# Antibody Fv variants against RNA polymerase II subunit RPB7

Target, eukaryotic DNA-directed RNA polymerase II subunit RPB7: MFFHVNLDHEILLHPRYFGPNLLQTVKQKLFSEVEGTCTGKYGFVVAVTTIDNIGVGLIQPGRGFVVYPVKYKAIVFRPFKGEVLEGIVTQVNKIGIFADIGPLSCFISKQSIPADMEFDSLSNPQCYKSKDEDAIIQVDDEIRIKIVGTRVDAKEIFAIGTLMDDYLGLIN

Starting Fv, numbered sequentially along each chain: VH: QVQLVQSGAEVKKPGASVKVSCKAFGYTSTVYLMHWVRQAPGQGLEWVGWIFFLIDLTNYAQKFQGRVTMTRDTSISTAYMELSRLRSDDTAVYYCARSGPNKPGDIIWGQGTMVTVSS VL: DIQMTQSPSSVSASVGDRVTIACRASESVRKRLNWYQQRPGKAPQLLIYAASNLKSGVPSRFSGSGSGTDFTLTINSLQPEDFATYYCQQYRNSPLTFGGGTKLEIK

In silico complex, binder last:
Amino acid sequence: MFFHVNLDHEILLHPRYFGPNLLQTVKQKLFSEVEGTCTGKYGFVVAVTTIDNIGVGLIQPGRGFVVYPVKYKAIVFRPFKGEVLEGIVTQVNKIGIFADIGPLSCFISKQSIPADMEFDSLSNPQCYKSKDEDAIIQVDDEIRIKIVGTRVDAKEIFAIGTLMDDYLGLIN
Amino acid sequence: QVQLVQSGAEVKKPGASVKVSCKAFGYTSTVYLMHWVRQAPGQGLEWVGWIFFLIDLTNYAQKFQGRVTMTRDTSISTAYMELSRLRSDDTAVYYCARSGPNKPGDIIWGQGTMVTVSS
Amino acid sequence: DIQMTQSPSSVSASVGDRVTIACRASESVRKRLNWYQQRPGKAPQLLIYAASNLKSGVPSRFSGSGSGTDFTLTINSLQPEDFATYYCQQYRNSPLTFGGGTKLEIK
Repeated sequence: MFFHVNLDHEILLHPRYFGPNLLQTVKQKLFSEVEGTCTGKYGFVVAVTTIDNIGVGLIQPGRGFVVYPVKYKAIVFRPFKGEVLEGIVTQVNKIGIFADIGPLSCFISKQSIPADMEFDSLSNPQCYKSKDEDAIIQVDDEIRIKIVGTRVDAKEIFAIGTLMDDYLGLIN
Repeated sequence: QVQLVQSGAEVKKPGASVKVSCKAFGYTSTVYLMHWVRQAPGQGLEWVGWIFFLIDLTNYAQKFQGRVTMTRDTSISTAYMELSRLRSDDTAVYYCARSGPNKPGDIIWGQGTMVTVSS
Repeated sequence: DIQMTQSPSSVSASVGDRVTIACRASESVRKRLNWYQQRPGKAPQLLIYAASNLKSGVPSRFSGSGSGTDFTLTINSLQPEDFATYYCQQYRNSPLTFGGGTKLEIK
């Protein structure tokens, strides 16, 4: 799910970047430092939308740089338990399926794949097939996934998903 | 910057086992696959398998199924590969390499560990 | 298993030359293909991922193209540091498989 949130970040500038273009330099440095990063609290930063405040620069004695506190808004992506998301399969193996859900990764254990789908290790690529072979899930397929949990550390969010519902699984 | 540092060279007799370690230094998450890839002298690269560091899942190439065990210790950021019932054709450099589960552009390689199997 | 075939197995070339290396998969890997460079005595290094995306820090003289079963690595204006062995590798299906390698030697 996408959210529009208020965030804080500190920008460190070496004095060689001081000049009439300071504001543009701070903006460019902010974008390069925060976009594409992930925090457990707010999720994956997709895009900065506004810069609300650039605070007073704080000189770091003995270090030769200045610290600018910046307040900004960004669109973030964060998966939630119970959310239904579309993903692209990246790996299929005996223990389950890995998929991309936007900028984040998701794992679907074999136990969370419908019981009528069996792992076929002899196919190239390896896949999960339904008994009547109406549905085949393999790498690069799009699937609809329900989030059942997340694992979070300081820099990463990882989702655990299920295909165990009538409207989940292969898209198309 | 993340670095992978592997354990030192090993010399083993046929029938023995070897356990190679791969320690991550620097700032790292647990959301990654640790691959093991080997290269016999003068030969190409061969994938052995991977371990998912977060939840201790493994996937082995069929050729090594039953002889390889991959483990990890999250407290010291270290992955291990153990290969049993060694043969002379297991002589190779064994590399660890880490990537996100679906981020091939983020791959980082260890320096390699030479394992020599000779009688 | 998806088999990866590289050609040529070796090539001799001079600095400034343009070199093309081919890689063919036994079945479609779509764009799930990497190119690695391996210098003697060193670990492989990623050059190109997803068939055509240049890894950050890799010189622009390297390029990759292709999709499905047929892929090409091109090195424009060969430099002394480019003499190495090059591998393609698919990651669409387990096991992950590599091409046999192409050794690029200085003439």

All structures and binding outcomes described here were computed rather than measured.

## Heavy-chain p.Asn102Asp

The CDR-H3 mutant p.Asn102Asp scored below its parent, the starting Fv. Heavy-chain Asn102 had rested against target Thr90 and Asp100 and hydrogen-bonded to Asp100 and Ser105. The mutant could not be placed reliably, but aspartate lacks the amide's hydrogen-bond donor and would probably repel target Asp100.

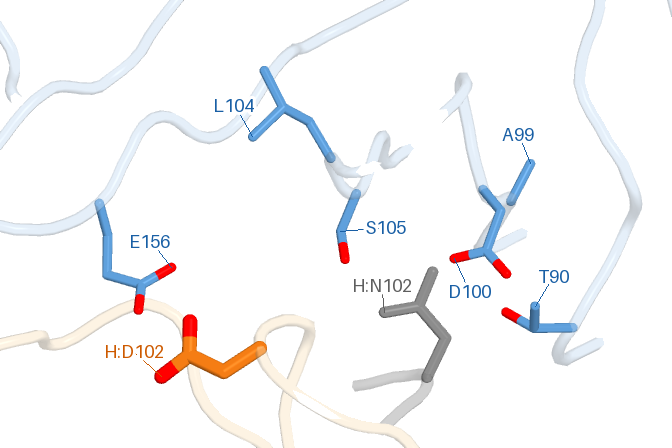
Heavy-chain p.Asn102Asp overlaid on the parent's pose, with the old side chain gray, the new one orange, and target residues including Thr90, Asp100 and Ser105 blue. The close-ups each come from a single predicted structure, whose polar contacts are dashed; some don't hold up in repeat predictions, and the text doesn't count them.

## Heavy-chain p.Leu54Tyr

In CDR-H2, p.Leu54Tyr was predicted to weaken binding. The leucine had lain against target Arg151 and Phe158. No dependable arrangement emerged for tyrosine, whose longer, more rigid side chain may have fitted that space poorly.

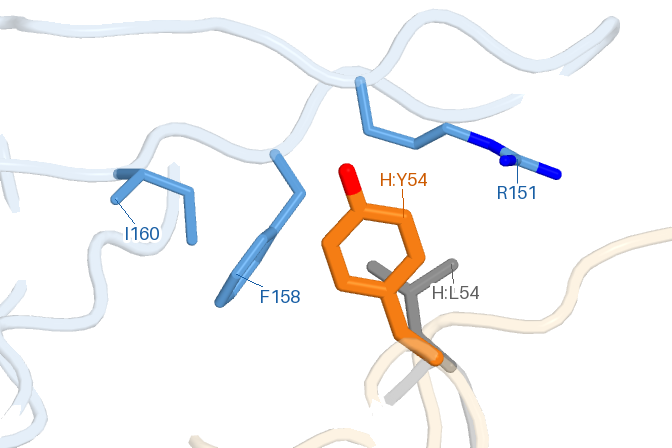
Heavy-chain p.Leu54Tyr beside target Arg151, Phe158 and Ile160.

## Heavy-chain p.Asn102Leu

The predicted effect of p.Asn102Leu in CDR-H3 was negative, and the complex's geometry was uncertain. Leucine is close to asparagine in size but cannot make side-chain hydrogen bonds to target Asp100 or Ser105. Together with the aspartate result, this suggested a need for a neutral hydrogen-bond donor.

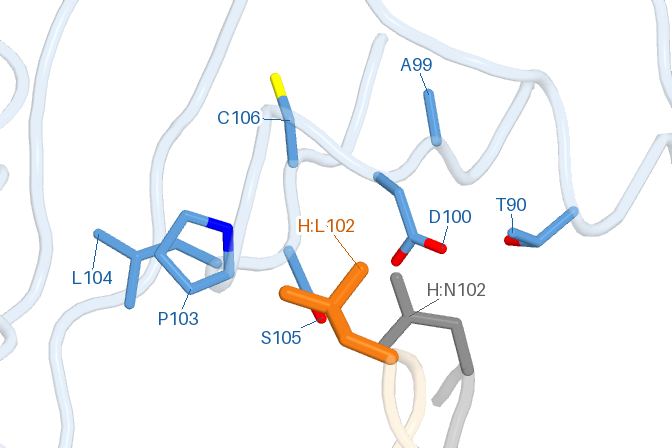
Heavy-chain p.Asn102Leu overlaid on the parent's pose near target Thr90, Asp100 and Ser105.

## Heavy-chain p.Phe52Val

The CDR-H2 mutation p.Phe52Val was predicted to be harmful. Heavy-chain Phe52 had joined two aromatic residues on the target's strands, Phe98 and Phe158. Valine was probably too short to span both, although its contacts could not be established.

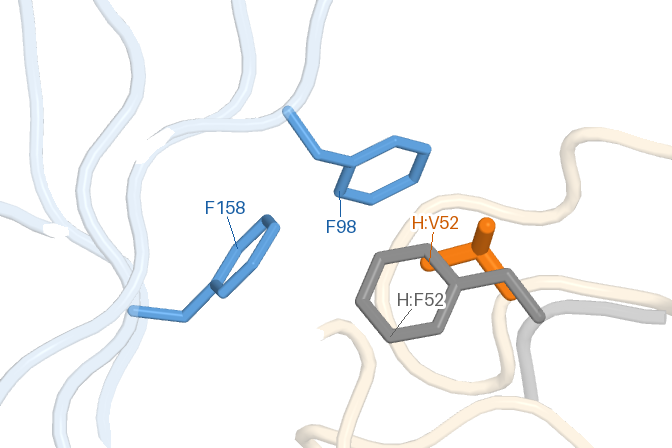
Heavy-chain p.Phe52Val with target Phe98 and Phe158.

## Heavy-chain p.Phe52Tyr

At the same position, p.Phe52Tyr scored below the parent and yielded no trustworthy complex. Tyrosine preserved the ring but added a hydroxyl, which may have been costly to bury near the nonpolar target residues Phe98 and Phe158.

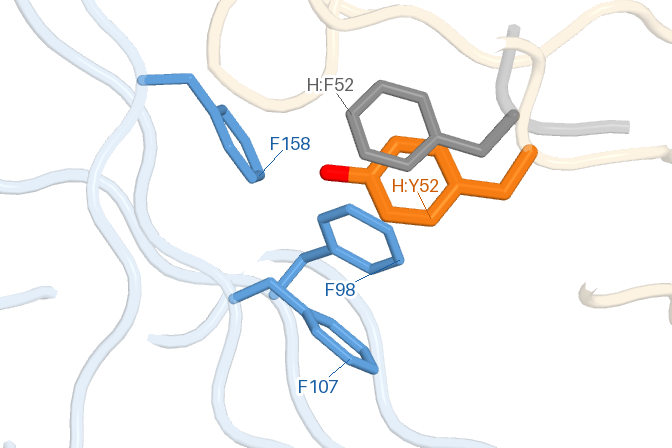
Heavy-chain p.Phe52Tyr overlaid on the parent's pose near target Phe98, Phe107 and Phe158.

## Heavy-chain p.Pro101Tyr

Binding was predicted to weaken with p.Pro101Tyr in CDR-H3. The proline had touched target Phe98 while its backbone hydrogen-bonded to target Gln91. The mutant's placement was unresolved; exchanging a compact, backbone-constraining residue for a bulky one may have reshaped the loop.

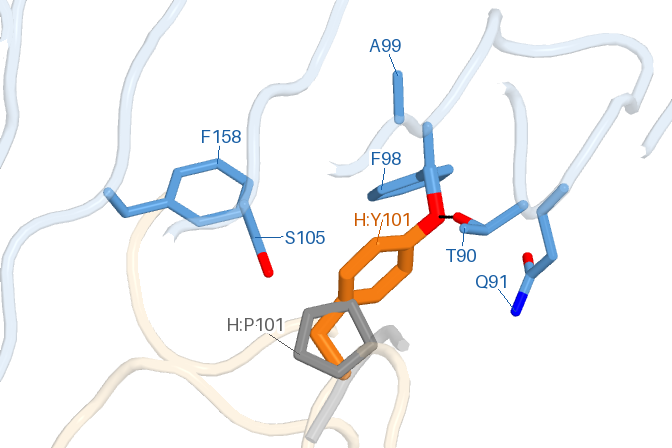
Heavy-chain p.Pro101Tyr near target Gln91, Phe98 and Ser105.

## Heavy-chain p.Phe52Met

For p.Phe52Met in CDR-H2, the predicted effect was negative, and no contacts could be assigned with confidence. Methionine is hydrophobic but flexible, and it presumably could not replace the flat ring that had met target Phe98 and Phe158.

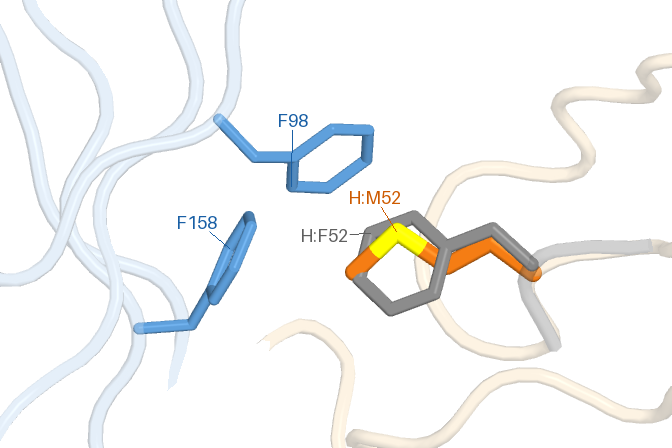
Heavy-chain p.Phe52Met beside target Phe98 and Phe158.

## Light-chain p.Val29Leu

The CDR-L1 mutation p.Val29Leu was predicted to be harmless, scoring about level with the parent. Neither side chain made persistent contact with the target, consistent with the neutral result. The mutation was not kept, and the starting Fv remained the parent.

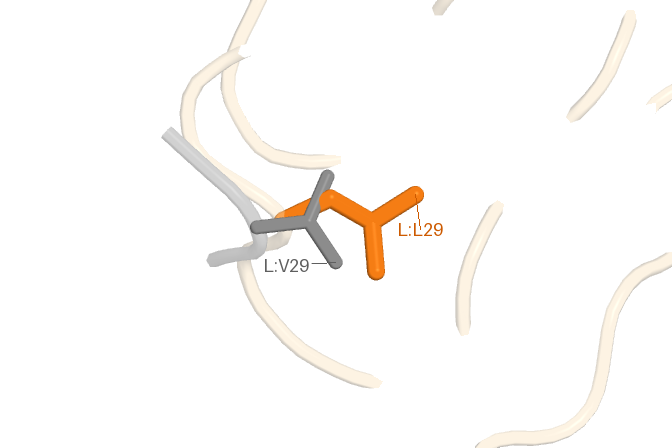
Light-chain p.Val29Leu, with no target residue close enough to be drawn.

## Heavy-chain p.Leu54Gly

The p.Leu54Gly mutant scored below the parent. Glycine removed the side chain that had covered target Arg151 and Phe158, and it may also have loosened CDR-H2. Although the bound orientation was unclear, the glycine and tyrosine results together suggested a site suited to a medium-sized nonpolar residue.

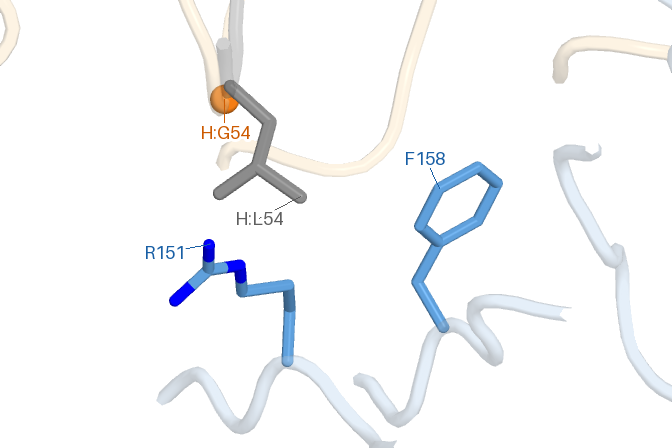
Heavy-chain p.Leu54Gly with target Arg151 and Phe158.

## Heavy-chain p.Ser29Lys

In CDR-H1, p.Ser29Lys was predicted to be harmful. The serine had sat against target Glu156, so a positive charge might have seemed complementary. Lysine gave no reliable model of the complex, and the contacts did not explain the result.

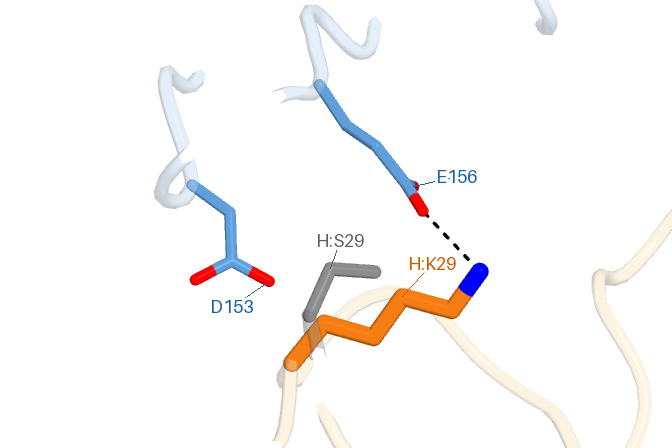
Heavy-chain p.Ser29Lys near target Asp153 and Glu156.

## Heavy-chain p.Phe52Ile

The mutation p.Phe52Ile in CDR-H2 was predicted to weaken binding, and it left the Fv's position in doubt. With valine, tyrosine and methionine also disfavored, the surface formed by target Phe98 and Phe158 appeared to prefer an unsubstituted aromatic ring.

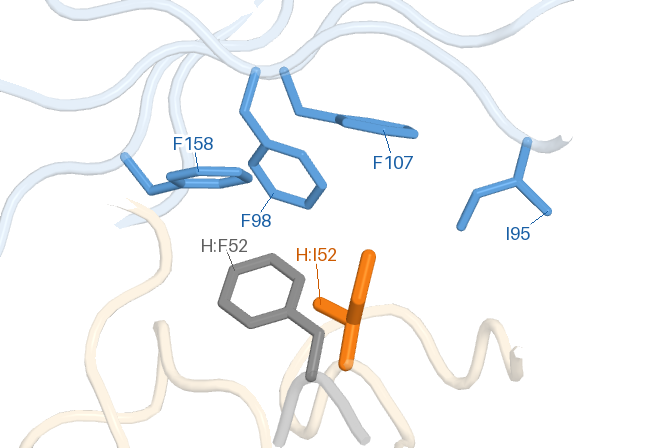
Heavy-chain p.Phe52Ile among target Ile95, Phe98, Phe107 and Phe158.

## Heavy-chain p.Leu33Phe

The CDR-H1 mutant p.Leu33Phe scored far above the parent and replaced it. Leucine had only grazed target Gln91, whereas phenylalanine lay against both Gln91 and Phe98, probably filling space at the edge of the aromatic patch.

CDR-H3 contacts shifted as well. Heavy-chain Pro101 gave up target Gln91 and Phe98 for contact with Ser105. Heavy-chain Asn102 left target Thr90 and gained hydrogen bonds to the backbone of target Pro103 and Leu104. These shifts may have contributed to the gain.

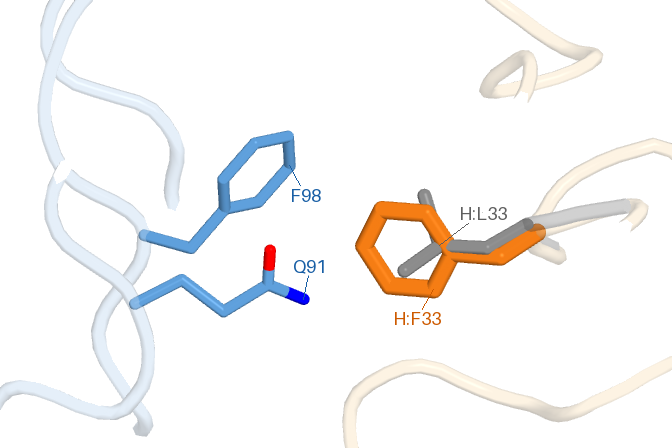
Heavy-chain p.Leu33Phe with target Gln91 and Phe98.

## Heavy-chain p.Asn102Tyr

On the new parent, the predicted effect of p.Asn102Tyr was strongly negative. The CDR-H3 asparagine had nestled against target Asp100 and Pro103, hydrogen-bonding to the backbone of Pro103 and Leu104. Tyrosine could not be positioned with confidence. Like aspartate and leucine, it presumably failed to reproduce the bonding of a compact amide.

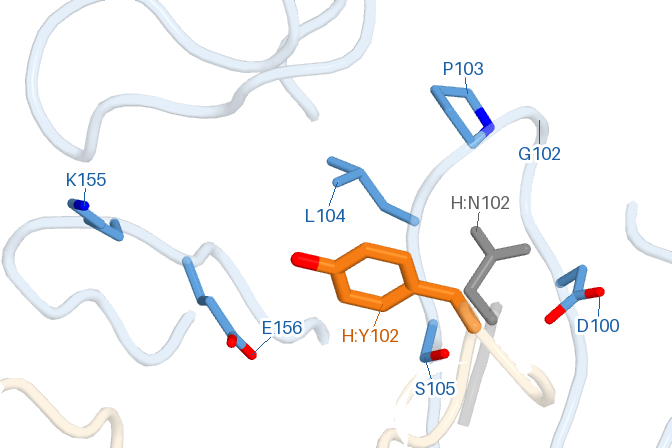
Heavy-chain p.Asn102Tyr near target Asp100, Pro103 and Leu104.

## Light-chain p.Asn93Ile

In CDR-L3, p.Asn93Ile was predicted to weaken binding greatly. The asparagine had engaged a target loop, touching Pro125 and hydrogen-bonding to Asn124 and the Gln126 backbone. The mutant's binding mode was undetermined, but isoleucine's side chain can form neither bond, which likely contributed.

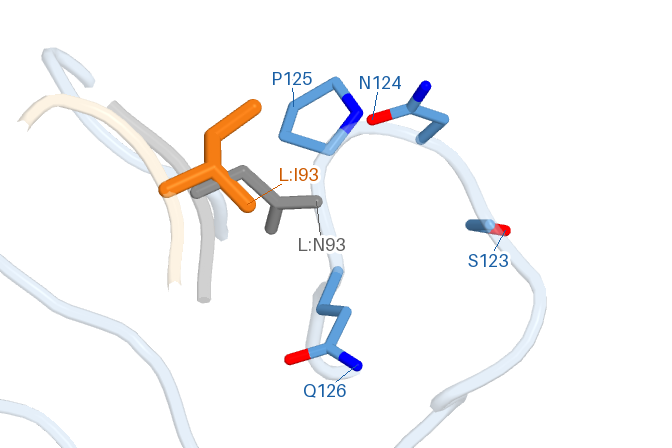
Light-chain p.Asn93Ile beside target Asn124, Pro125 and Gln126.

## Heavy-chain p.Gly100Arg

The CDR-H3 mutation p.Gly100Arg was predicted to be helpful and was carried forward alongside heavy-chain p.Leu33Phe. Glycine had made no lasting target contact, while arginine formed a salt bridge with target Glu156. Heavy-chain Thr30 also gained packing against target Asp153. The long, positive side chain probably helped by reaching an acidic partner without sacrificing an existing contact.

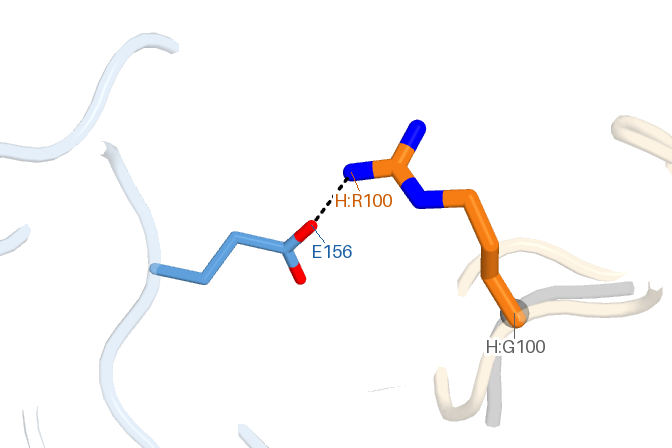
Heavy-chain p.Gly100Arg with target Glu156.

## Light-chain p.Asn93Phe

The CDR-L3 mutant p.Asn93Phe scored below the doubly mutated parent and was dropped. Phenylalanine still touched target Pro125 but lost the hydrogen bonds to Asn124 and Gln126. Packing also disappeared between light-chain Ile2 and target Asn124, and between light-chain Arg92 and target Pro125. As with isoleucine, nonpolar bulk appeared a poor substitute for hydrogen bonding to this loop.

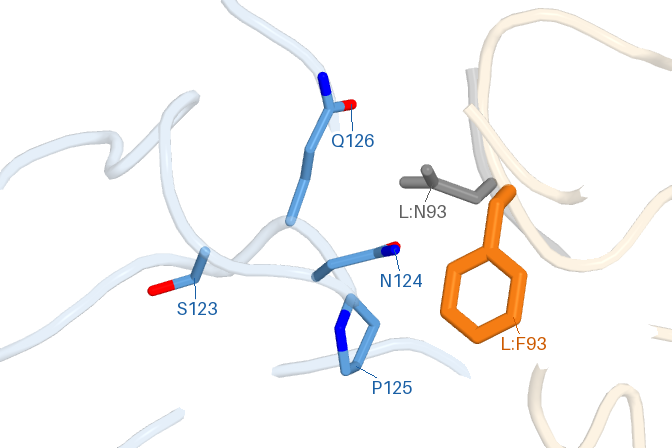
Light-chain p.Asn93Phe beside target Asn124, Pro125 and Gln126.

## Heavy-chain p.Leu33Phe with p.Gly100Arg

The best design carried these two mutations and scored far above the starting Fv. Its interface was predicted with moderate confidence.

Final Fv: VH: QVQLVQSGAEVKKPGASVKVSCKAFGYTSTVYFMHWVRQAPGQGLEWVGWIFFLIDLTNYAQKFQGRVTMTRDTSISTAYMELSRLRSDDTAVYYCARSRPNKPGDIIWGQGTMVTVSS VL: DIQMTQSPSSVSASVGDRVTIACRASESVRKRLNWYQQRPGKAPQLLIYAASNLKSGVPSRFSGSGSGTDFTLTINSLQPEDFATYYCQQYRNSPLTFGGGTKLEIK

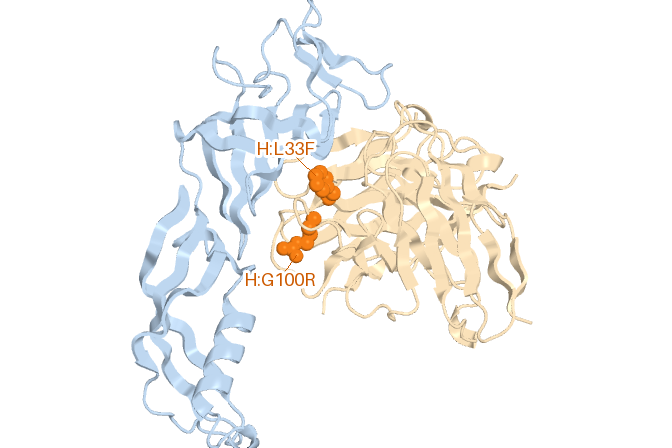
The whole final complex, with the target pale blue, the Fv pale orange, and the side chains changed by heavy-chain p.Leu33Phe and p.Gly100Arg as orange spheres.

The predictions favored close nonpolar packing over target Phe98 and Phe158, supplied by phenylalanines at heavy-chain positions 33 and 52 and a medium-sized leucine at 54. Around this patch, they favored specific polar contacts: heavy-chain Arg100 paired with target Glu156, heavy-chain Asn102 bonded to the target backbone from Gly102 to Leu104, and light-chain Asn93 bonded to target Asn124 and Gln126.

In the final model, light-chain Arg30, Arg32 and Arg92 also formed salt bridges with target Asp140, and heavy-chain Trp50 and Leu57 covered target Ile95, although no mutant tested these positions.

The predictions argued against giving up the amide at heavy-chain 102 or light-chain 93, altering the ring at heavy-chain 52, or markedly resizing heavy-chain 54. In the starting Fv, they also preferred compact heavy-chain Pro101 and Ser29 to tyrosine and lysine, respectively. Proximity to an acid was therefore not enough to justify a positive charge: near target Glu156, arginine at heavy-chain 100 was favored, while lysine at heavy-chain 29 was not.